# Mutating a minibinder against an Actinomycetes protein phosphatase

The target was a protein phosphatase from Actinomycetes, or possibly one domain of it.

Target sequence: MVTRIGPAPMADEPWNEIVGGLSMGGHWVRGGVPVVVRAEFDVVVSLFQREGHGPGTDVEHHYLNIPDRPLLPEQLDEVFRLAELTAGAVDSGRRVLVRCEYGYNRSGLVVAGALGRLGYPVADAIELVRRRRSEWALHNQAFVEYLTNGHPGPHSA

Starting binder sequence: MKEEFERRKQYIVDLYKSGKLSSMEFLQKMNELKNFVYDNYPEEAEEKTDIIYPTMHEAHKELKR

Modelled complex:
């Protein structure tokens, strides 16, 4: 029997491109090998961070420490601010990586939010994230509800 | 409370490996267990739940064999 790491939770790739200019990832690949980001991206958004995983010191890096659990209102506000920043960077032709520890829920929330800012209907954004990254992406139902029940579209402020 | 966490975790794993849960159902039940620990045993929750993703990954690898 051939064991295959298909759309399995431990990805074969250090990150996956969701749409042009926007990639999603975790800190680990097959077998627990660390992902080290250097200068492959113009902007990195981290919702989990560990020493030794980059990005390089010259790379624009945004860090927001949030749990993979229901979020406080102020945490959610910061998530959607990062989604707007991400969408803007992608719209400007920059290469963006959004990452968390495993590349499923927290990074999925920011990426799907950014896709909403780029004009994708929420259901299409969620489906695209799951198809391009992992079927395990956005299995946290609280995060799905934030995308569907909030208004992740353009912020009027 | 560690015995209750271990029993519930193993029960969910057993259901998944026996084919009684879809992949998404498995992940959702493990997430519910995580939330239960945080809700009821907040001081122990981070330590107890650190193994949830490794458990899910290992069970998935075993099922795909």
């Amino acid at each position: 029997m051939v064991t295959r790491i298909g759309p399995a939770p431990m990805a074969d790739e250090p990150w996956n491109e969701i749409v042009g200019g926007l990639s999603m990832g975790g800190h680990w690949v097959r077998g627990g090998v660390p992902v080290v980001v250097r200068a492959e991206f113009d902007v990195v958004v981290s919702l989990f961070q560990r020493e030794g995983h980059g990005p390089g010191t010259d790379v624009e890096h945004h860090y927001l420490n949030i749990p993979d659990r229901p979020l406080l209102p102020e945490q959610l506000d910061e998530v959607f601010r990062l989604a707007e920043l991400t969408a803007g960077a992608v719209d400007s032709g920059r290469r963006v990586l959004v990452r968390c520890e495993y590349g499923y829920n927290r990074s999925g929330l920011v990426v799907a939010g950014a896709l909403g800012r780029l004009g994708y209907p929420v259901a299409d954004a969620i489906e695209l994230v799951r198809r391009r990254r992992s079927e395990w992406a956005l299995h946290n139902q609280a995060f799905v509800e934030y995308l569907t029940n909030g208004h992740p579209g353009p912020h009027s402020a | 409370m560690k015995e209750e966490f271990e029993r519930r975790k193993q029960y969910i794993v057993d259901l998944y490996k026996s084919g009684k849960l879809s992949s998404m159902e498995f992940l959702q039940k493990m997430n519910e267990l995580k939330n239960f620990v945080y809700d009821n045993y907040p001081e122990e929750a981070e330590e107890k739940t650190d193994i949830i993703y490794p458990t899910m990954h290992e069970a998935h690898k075993e099922l795909k064999r």

Nothing was tested at the bench: all structures and effects on binding were a model's predictions.

## Variant 1

L27I+M56Q+H57N was predicted to be strongly deleterious, so the starting sequence remained the working design. Binder residues L27, M56 and H57 had all rested against target W136, and H57 had also hydrogen-bonded to target Y104. The variant could not be placed reliably, perhaps because polar replacements at 56 and 57 made a poorer surface for the large tryptophan ring.

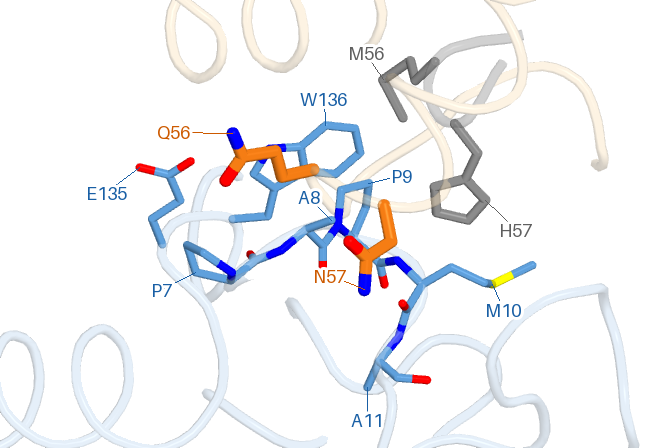
H57N and M56Q overlaid on the earlier pose near target P9, M10 and W136, with old side chains gray, new ones orange and target residues blue. Only one of the repeated predictions is pictured each time, with dashes for its possible hydrogen bonds; only those that persist from model to model count as bonds in the text.

## Variant 2

L27I+Y53F was predicted to weaken binding greatly. The binder's Y53 had hydrogen-bonded to target D68, N105 and H139 while packing against target Y102 and Y104. Phenylalanine keeps the ring but lacks the hydroxyl, which may explain why no dependable pose emerged. However, L27I also reshaped a side chain lying against target W136 and H139.

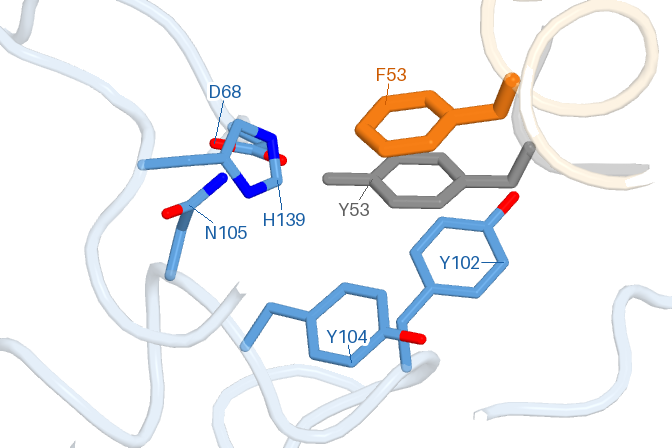
Y53F among target D68, Y102, Y104, N105 and H139.

## Variant 3

N31Q+H60F was predicted to be beneficial and became the working design. On the binder's second helix, N31 had only grazed the target. Glutamine, one methylene longer, hydrogen-bonded to target N105 and the backbone of target D68, and packed against target N140. On the third helix, F60 kept histidine's contact with target W136 but not with target P9.

The pose also shifted: binder D39 and D50 gained salt bridges to target R69 and R4, respectively, while binder Y53 lost its hydrogen bonds to target N105 and H139. This variant alone could not divide the credit between the mutations.

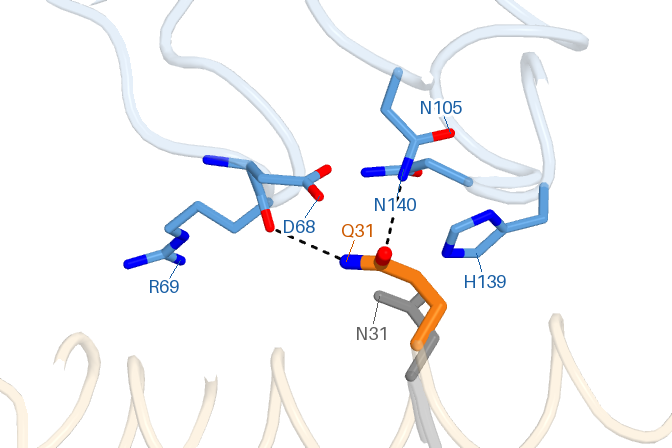
N31Q beside target D68, N105 and N140.

## Variant 4

K61R+K64S was predicted to weaken binding and was dropped. Neither lysine nor arginine at binder position 61 held a steady contact, and serine gave up K64's faint touch on target E135. Elsewhere, binder D50 lost its salt bridge to target R4, while binder H57 gained a hydrogen bond to target Y104. These mixed changes offered no clear explanation.

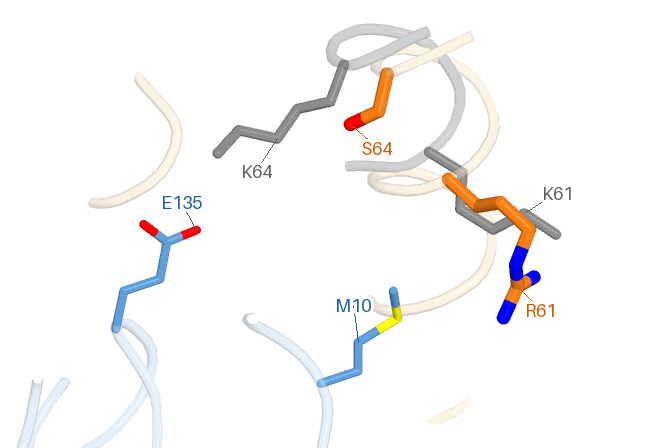
K61R and K64S with target M10 and E135.

## Variant 5

For N35L+D50W, the predicted effect was severely deleterious. Binder N35 had lain against target P70, and binder D50 had formed a salt bridge with target R4 and a hydrogen bond with target Y102. Hydrophobic replacements may have suited these largely polar surroundings poorly, but the variant's placement was too uncertain to show new contacts.

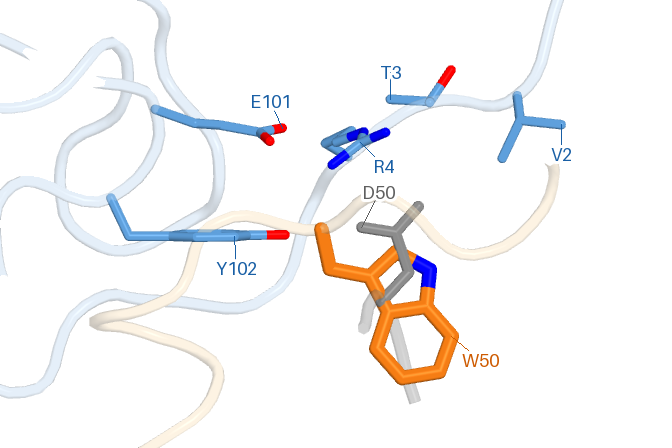
D50W superimposed on the earlier pose near target R4, E101 and Y102.

## Variant 6

M24Q+T49V+K61R was predicted to strengthen binding, and all three mutations entered the working design. The mutated sites themselves did not explain the gain. Q24 gave up methionine's packing against target R130 and H139, V49 touched target Y102 more lightly than threonine had, and R61 found no lasting partner.

The benefit may have been indirect. Binder K34 now packed against target D68, and binder Y53 and H57 hydrogen-bonded to target N105 and Y104, respectively, although the salt bridges to target R69 and R4 disappeared.

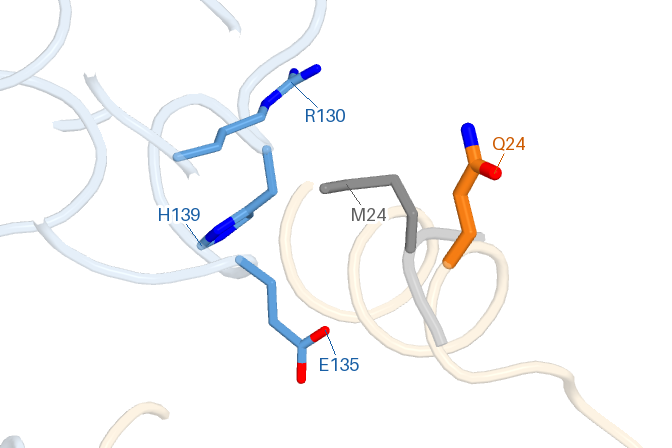
M24Q near target R130, E135 and H139.

## Variant 7

K48L+F60H+K64S was predicted to be highly deleterious. The binder adopted a different pose: whereas F60 had lain against target W136, H60 met target M10, W28 and Y102. Binder position 64 moved from the edge of target V2 to target G31 and G32. Position 48 had no steady contact before or after, so the contacts did not reveal what drove the move.

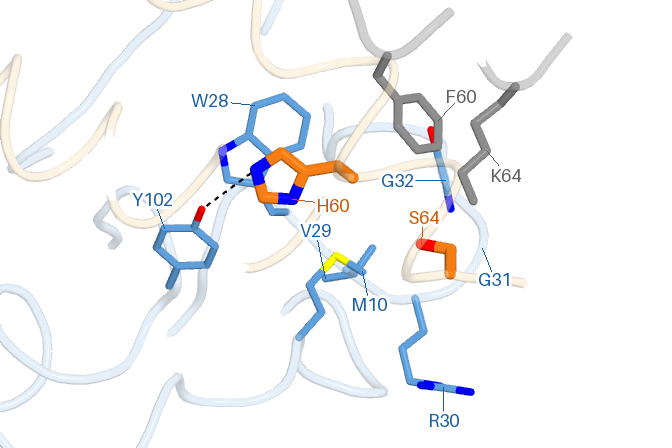
F60H and K64S near target M10, W28, G31, G32 and Y102, with the old binder overlaid on the new pose.

## Variant 8

F60H+K64S was predicted to be roughly neutral and was not adopted. Histidine packed against target W136 as phenylalanine had, suggesting that either ring could serve, and serine lost only a glancing contact with target V2. Variant 7 differed from this one solely by K48L, which implicated that mutation in the earlier decline, at least in this combination.

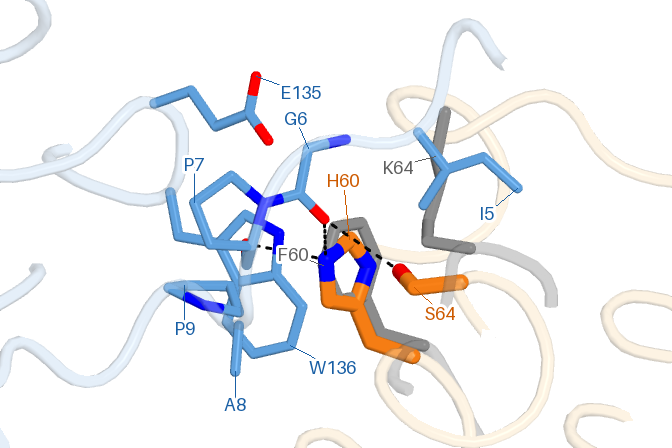
F60H and K64S with target P9, E135 and W136.

## Variant 9

A large loss of binding was predicted for L27V+Q28N+Y38F. V27 still packed against target W136 and H139, and binder position 28 remained marginal. F38 kept tyrosine's contacts with target P67 and R69 but lost the one with target D68. The missing hydroxyl or smaller valine may have mattered, though such modest changes hardly accounted for the size of the effect.

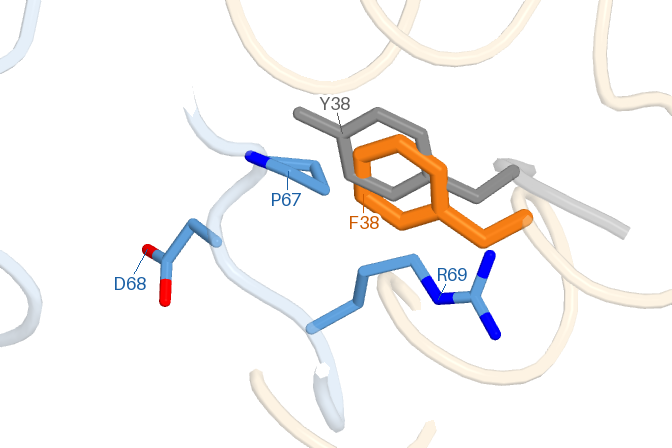
Y38F beside target P67, D68 and R69.

## Variant 10

Q28M+F60L+R61A was predicted to be deleterious. M28 lost glutamine's light touch on target H139 and Q141, and binder position 61 still had no steady partner. L60 stayed against target W136, but a branched aliphatic side chain may match tryptophan less well than a flat ring does. The other mutations could also have contributed.

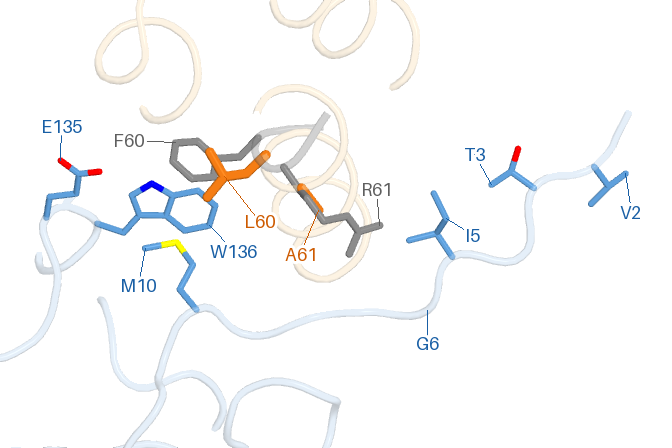
F60L and R61A with target M10, E135 and W136.

## Variant 11

With L27A+K34W+M56L, binding was predicted to weaken sharply, and no reliable pose was found. Binder K34 had formed a salt bridge with target D68 and a hydrogen bond with target H139, and tryptophan could not supply its positive charge. The other mutations altered side chains packed against target W136, so both polar and hydrophobic contacts may have suffered.

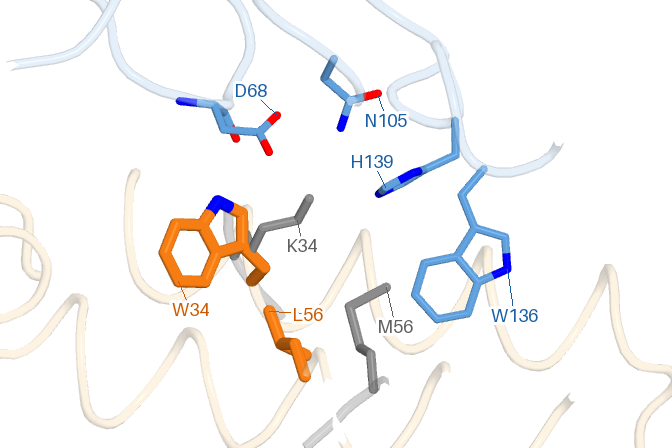
K34W and M56L placed on the earlier pose near target D68, W136 and H139.

## Variant 12

L27P+V49T was predicted to weaken binding. P27 retained leucine's contacts with target W136 and H139, and T49, like valine, only brushed the target. Binder S23 gained hydrogen bonds to target E135 and W136, but those from binder K34 to target H139 and binder Y53 to target N105 vanished. Proline lacks a backbone amide hydrogen and may have distorted the second helix.

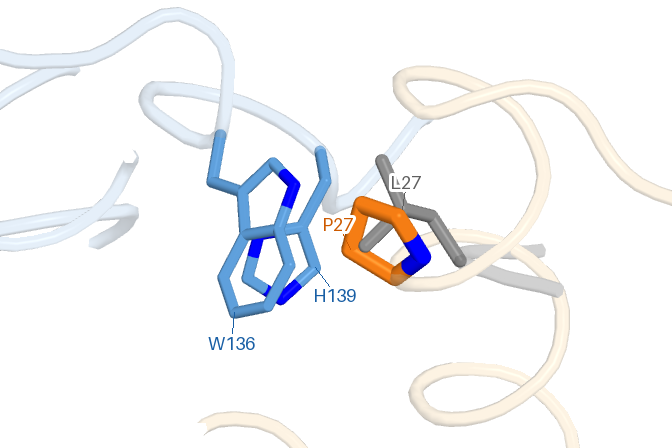
L27P next to target W136 and H139.

## Variant 13

The prediction for Q31N+Y38F+F60L was strongly deleterious. Binder Q31 and Y38 had both engaged the target loop around D68, while binder F60 had met target W136. Shortening the glutamine and removing the tyrosine hydroxyl plausibly loosened the hold on that loop, although there was no trustworthy pose in which to check this.

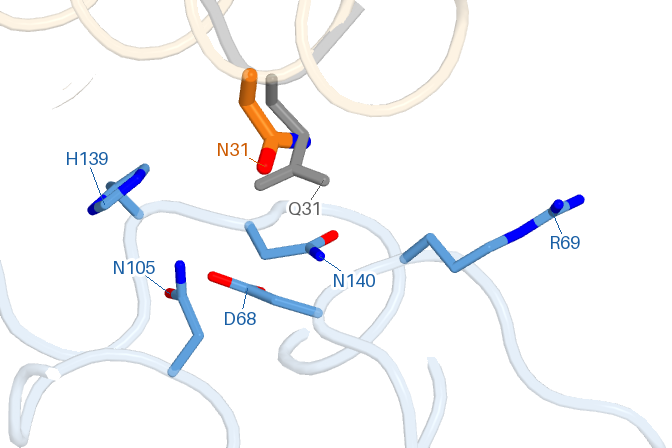
Q31N with target D68, N105 and N140.

## Variant 14

D50I+M56V+R65W was predicted to weaken binding severely, leaving the binder's placement uncertain. In the working design, binder D50 had formed a salt bridge with the target's R50 and a hydrogen bond with target Y102, neither of which isoleucine's side chain can make. Valine, shorter and less helix-favoring than methionine, may also have compromised packing against target W136. The binder's terminal R65 had made no steady contact.

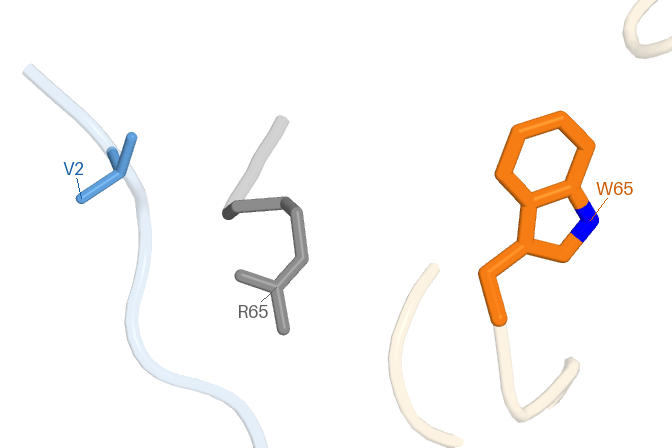
R65W overlaid on the earlier pose near target V2.

## Variant 15

D50N+Y53W was predicted to be deleterious. Binder N50 kept the hydrogen bond to target Y102 but, being uncharged, lost the salt bridge to target R50. W53 preserved tyrosine's packing and also reached target W136, yet lost the hydrogen bonds to target D68 and N105. Extra aromatic surface apparently did not make up for the missing polar interactions.

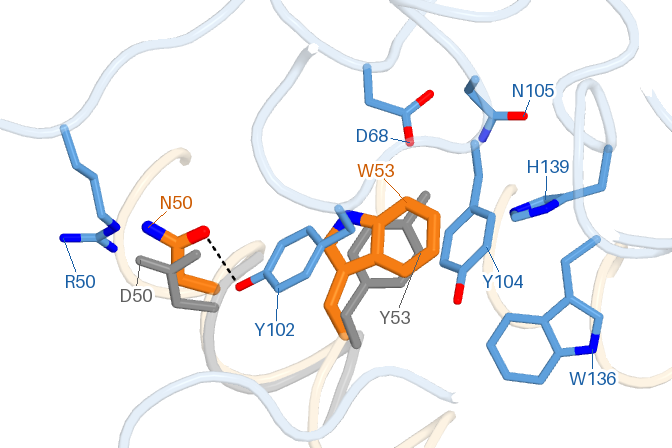
Y53W and D50N among target R50, D68, Y102, N105 and W136.

## Variant 16

Much weaker binding was predicted for L27W+N35L. Binder L27 had fitted against target W136 and H139, whereas binder N35 had only skimmed target D68, R69 and P70. Tryptophan may have been too bulky for leucine's place, but no credible pose was available to show it. N35L, also present in variant 5, could not be ruled out.

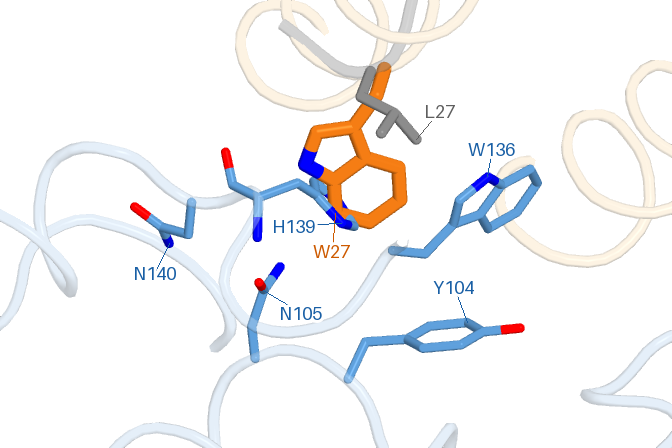
L27W superimposed on the earlier pose near target Y104, W136 and H139.

## Variant 17

Y53T+E58W was predicted to be highly deleterious. The small threonine lost tyrosine's hydrogen bonds and aromatic packing, and merely grazed target P9 and W136. The pose shifted, separating binder L27 from target W136 and H139 and breaking the bond from binder Q31 to target N105. W58 reached target P7, where glutamate had held no steady contact, but this evidently did not compensate.

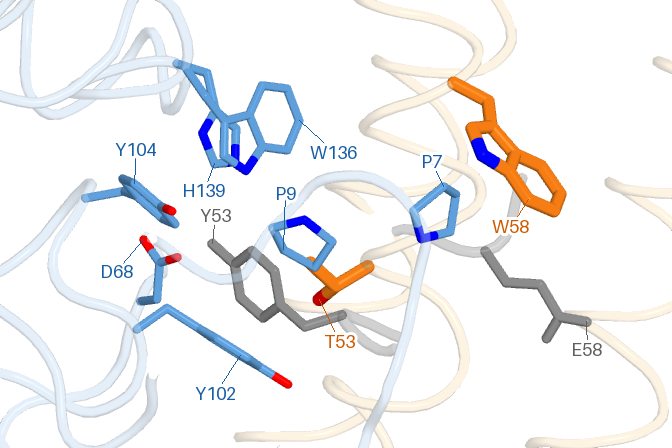
Y53T and E58W with target P7, P9, D68, Y102 and W136.

## Variant 18

Q31N+F60H+R61K was predicted to weaken binding greatly. N31 still packed against target N140 but lost the hydrogen bonds to target N105 and the backbone of target D68. H60 stayed against target W136, and binder position 61 remained without a partner. Because F60H had been tolerated in variant 8, asparagine's shorter reach was the likeliest cause.

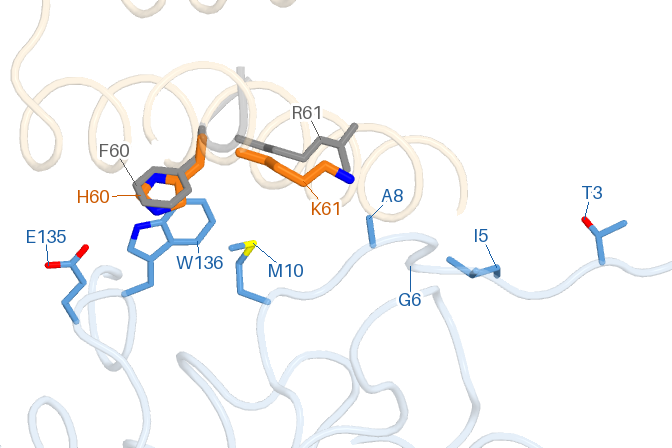
F60H and R61K near target M10, E135 and W136.

## Variant 19

For Q31D+H57D+F60K, a severely deleterious effect was predicted, with no dependable pose. Binder Q31 had hydrogen-bonded to the backbone of target D68, and aspartate is both shorter and liable to repel that acidic residue. Binder H57 had hydrogen-bonded to target Y104 and, like F60, packed against target W136. Burying charges against those rings was probably costly too.

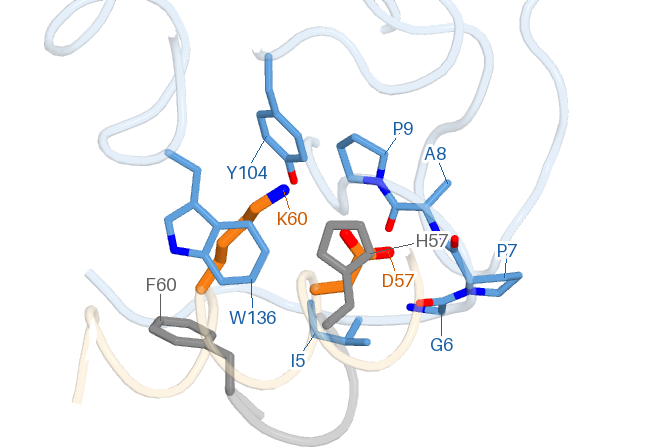
H57D and F60K placed on the earlier pose near target P9, Y104 and W136.

## The final design and what the target favors

The best design was variant 6, carrying M24Q+N31Q+T49V+H60F+K61R relative to the starting binder, and it was predicted to bind far better than that binder.

Final sequence: MKEEFERRKQYIVDLYKSGKLSSQEFLQKMQELKNFVYDNYPEEAEEKVDIIYPTMHEAFRELKR

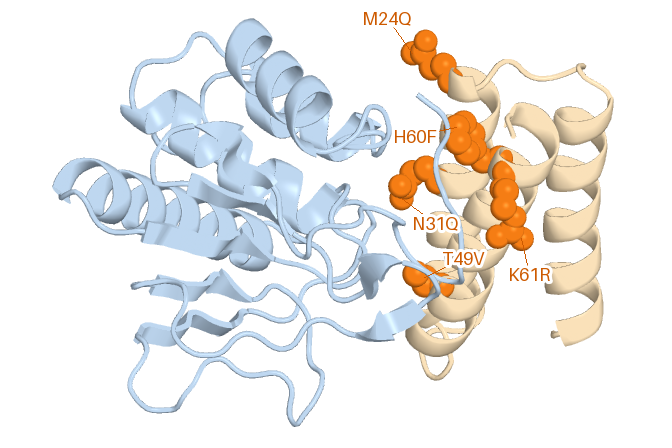
The whole final complex, with the target pale blue, the binder pale orange and side chains that differ from the start as orange spheres.

The predictions favored polar side chains with the reach to engage target D68 and N105. On the binder's second helix, this meant glutamine at 31 for hydrogen bonding, lysine at 34 for a salt bridge, and tyrosine at 38 against target P67 through R69. On the third helix, tyrosine at 53 combined hydrogen bonding with aromatic packing, while aspartate at 50 paired with target R50 and Y102 despite the nearby negative charge of target E101.

Around target W136, the predictions favored close packing from the binder: leucine at 27, methionine at 56, a histidine at 57 that also bonded to target Y104, and a flat ring, phenylalanine or histidine, at 60.

Since mutations came in groups, these preferences were largely inferred. Within that limit, the predictions argued against shortening binder Q31, replacing Y38 or Y53, reshaping L27, removing the charge at 34 or 50, introducing leucine at 35 or 48, and placing charged side chains against target W136.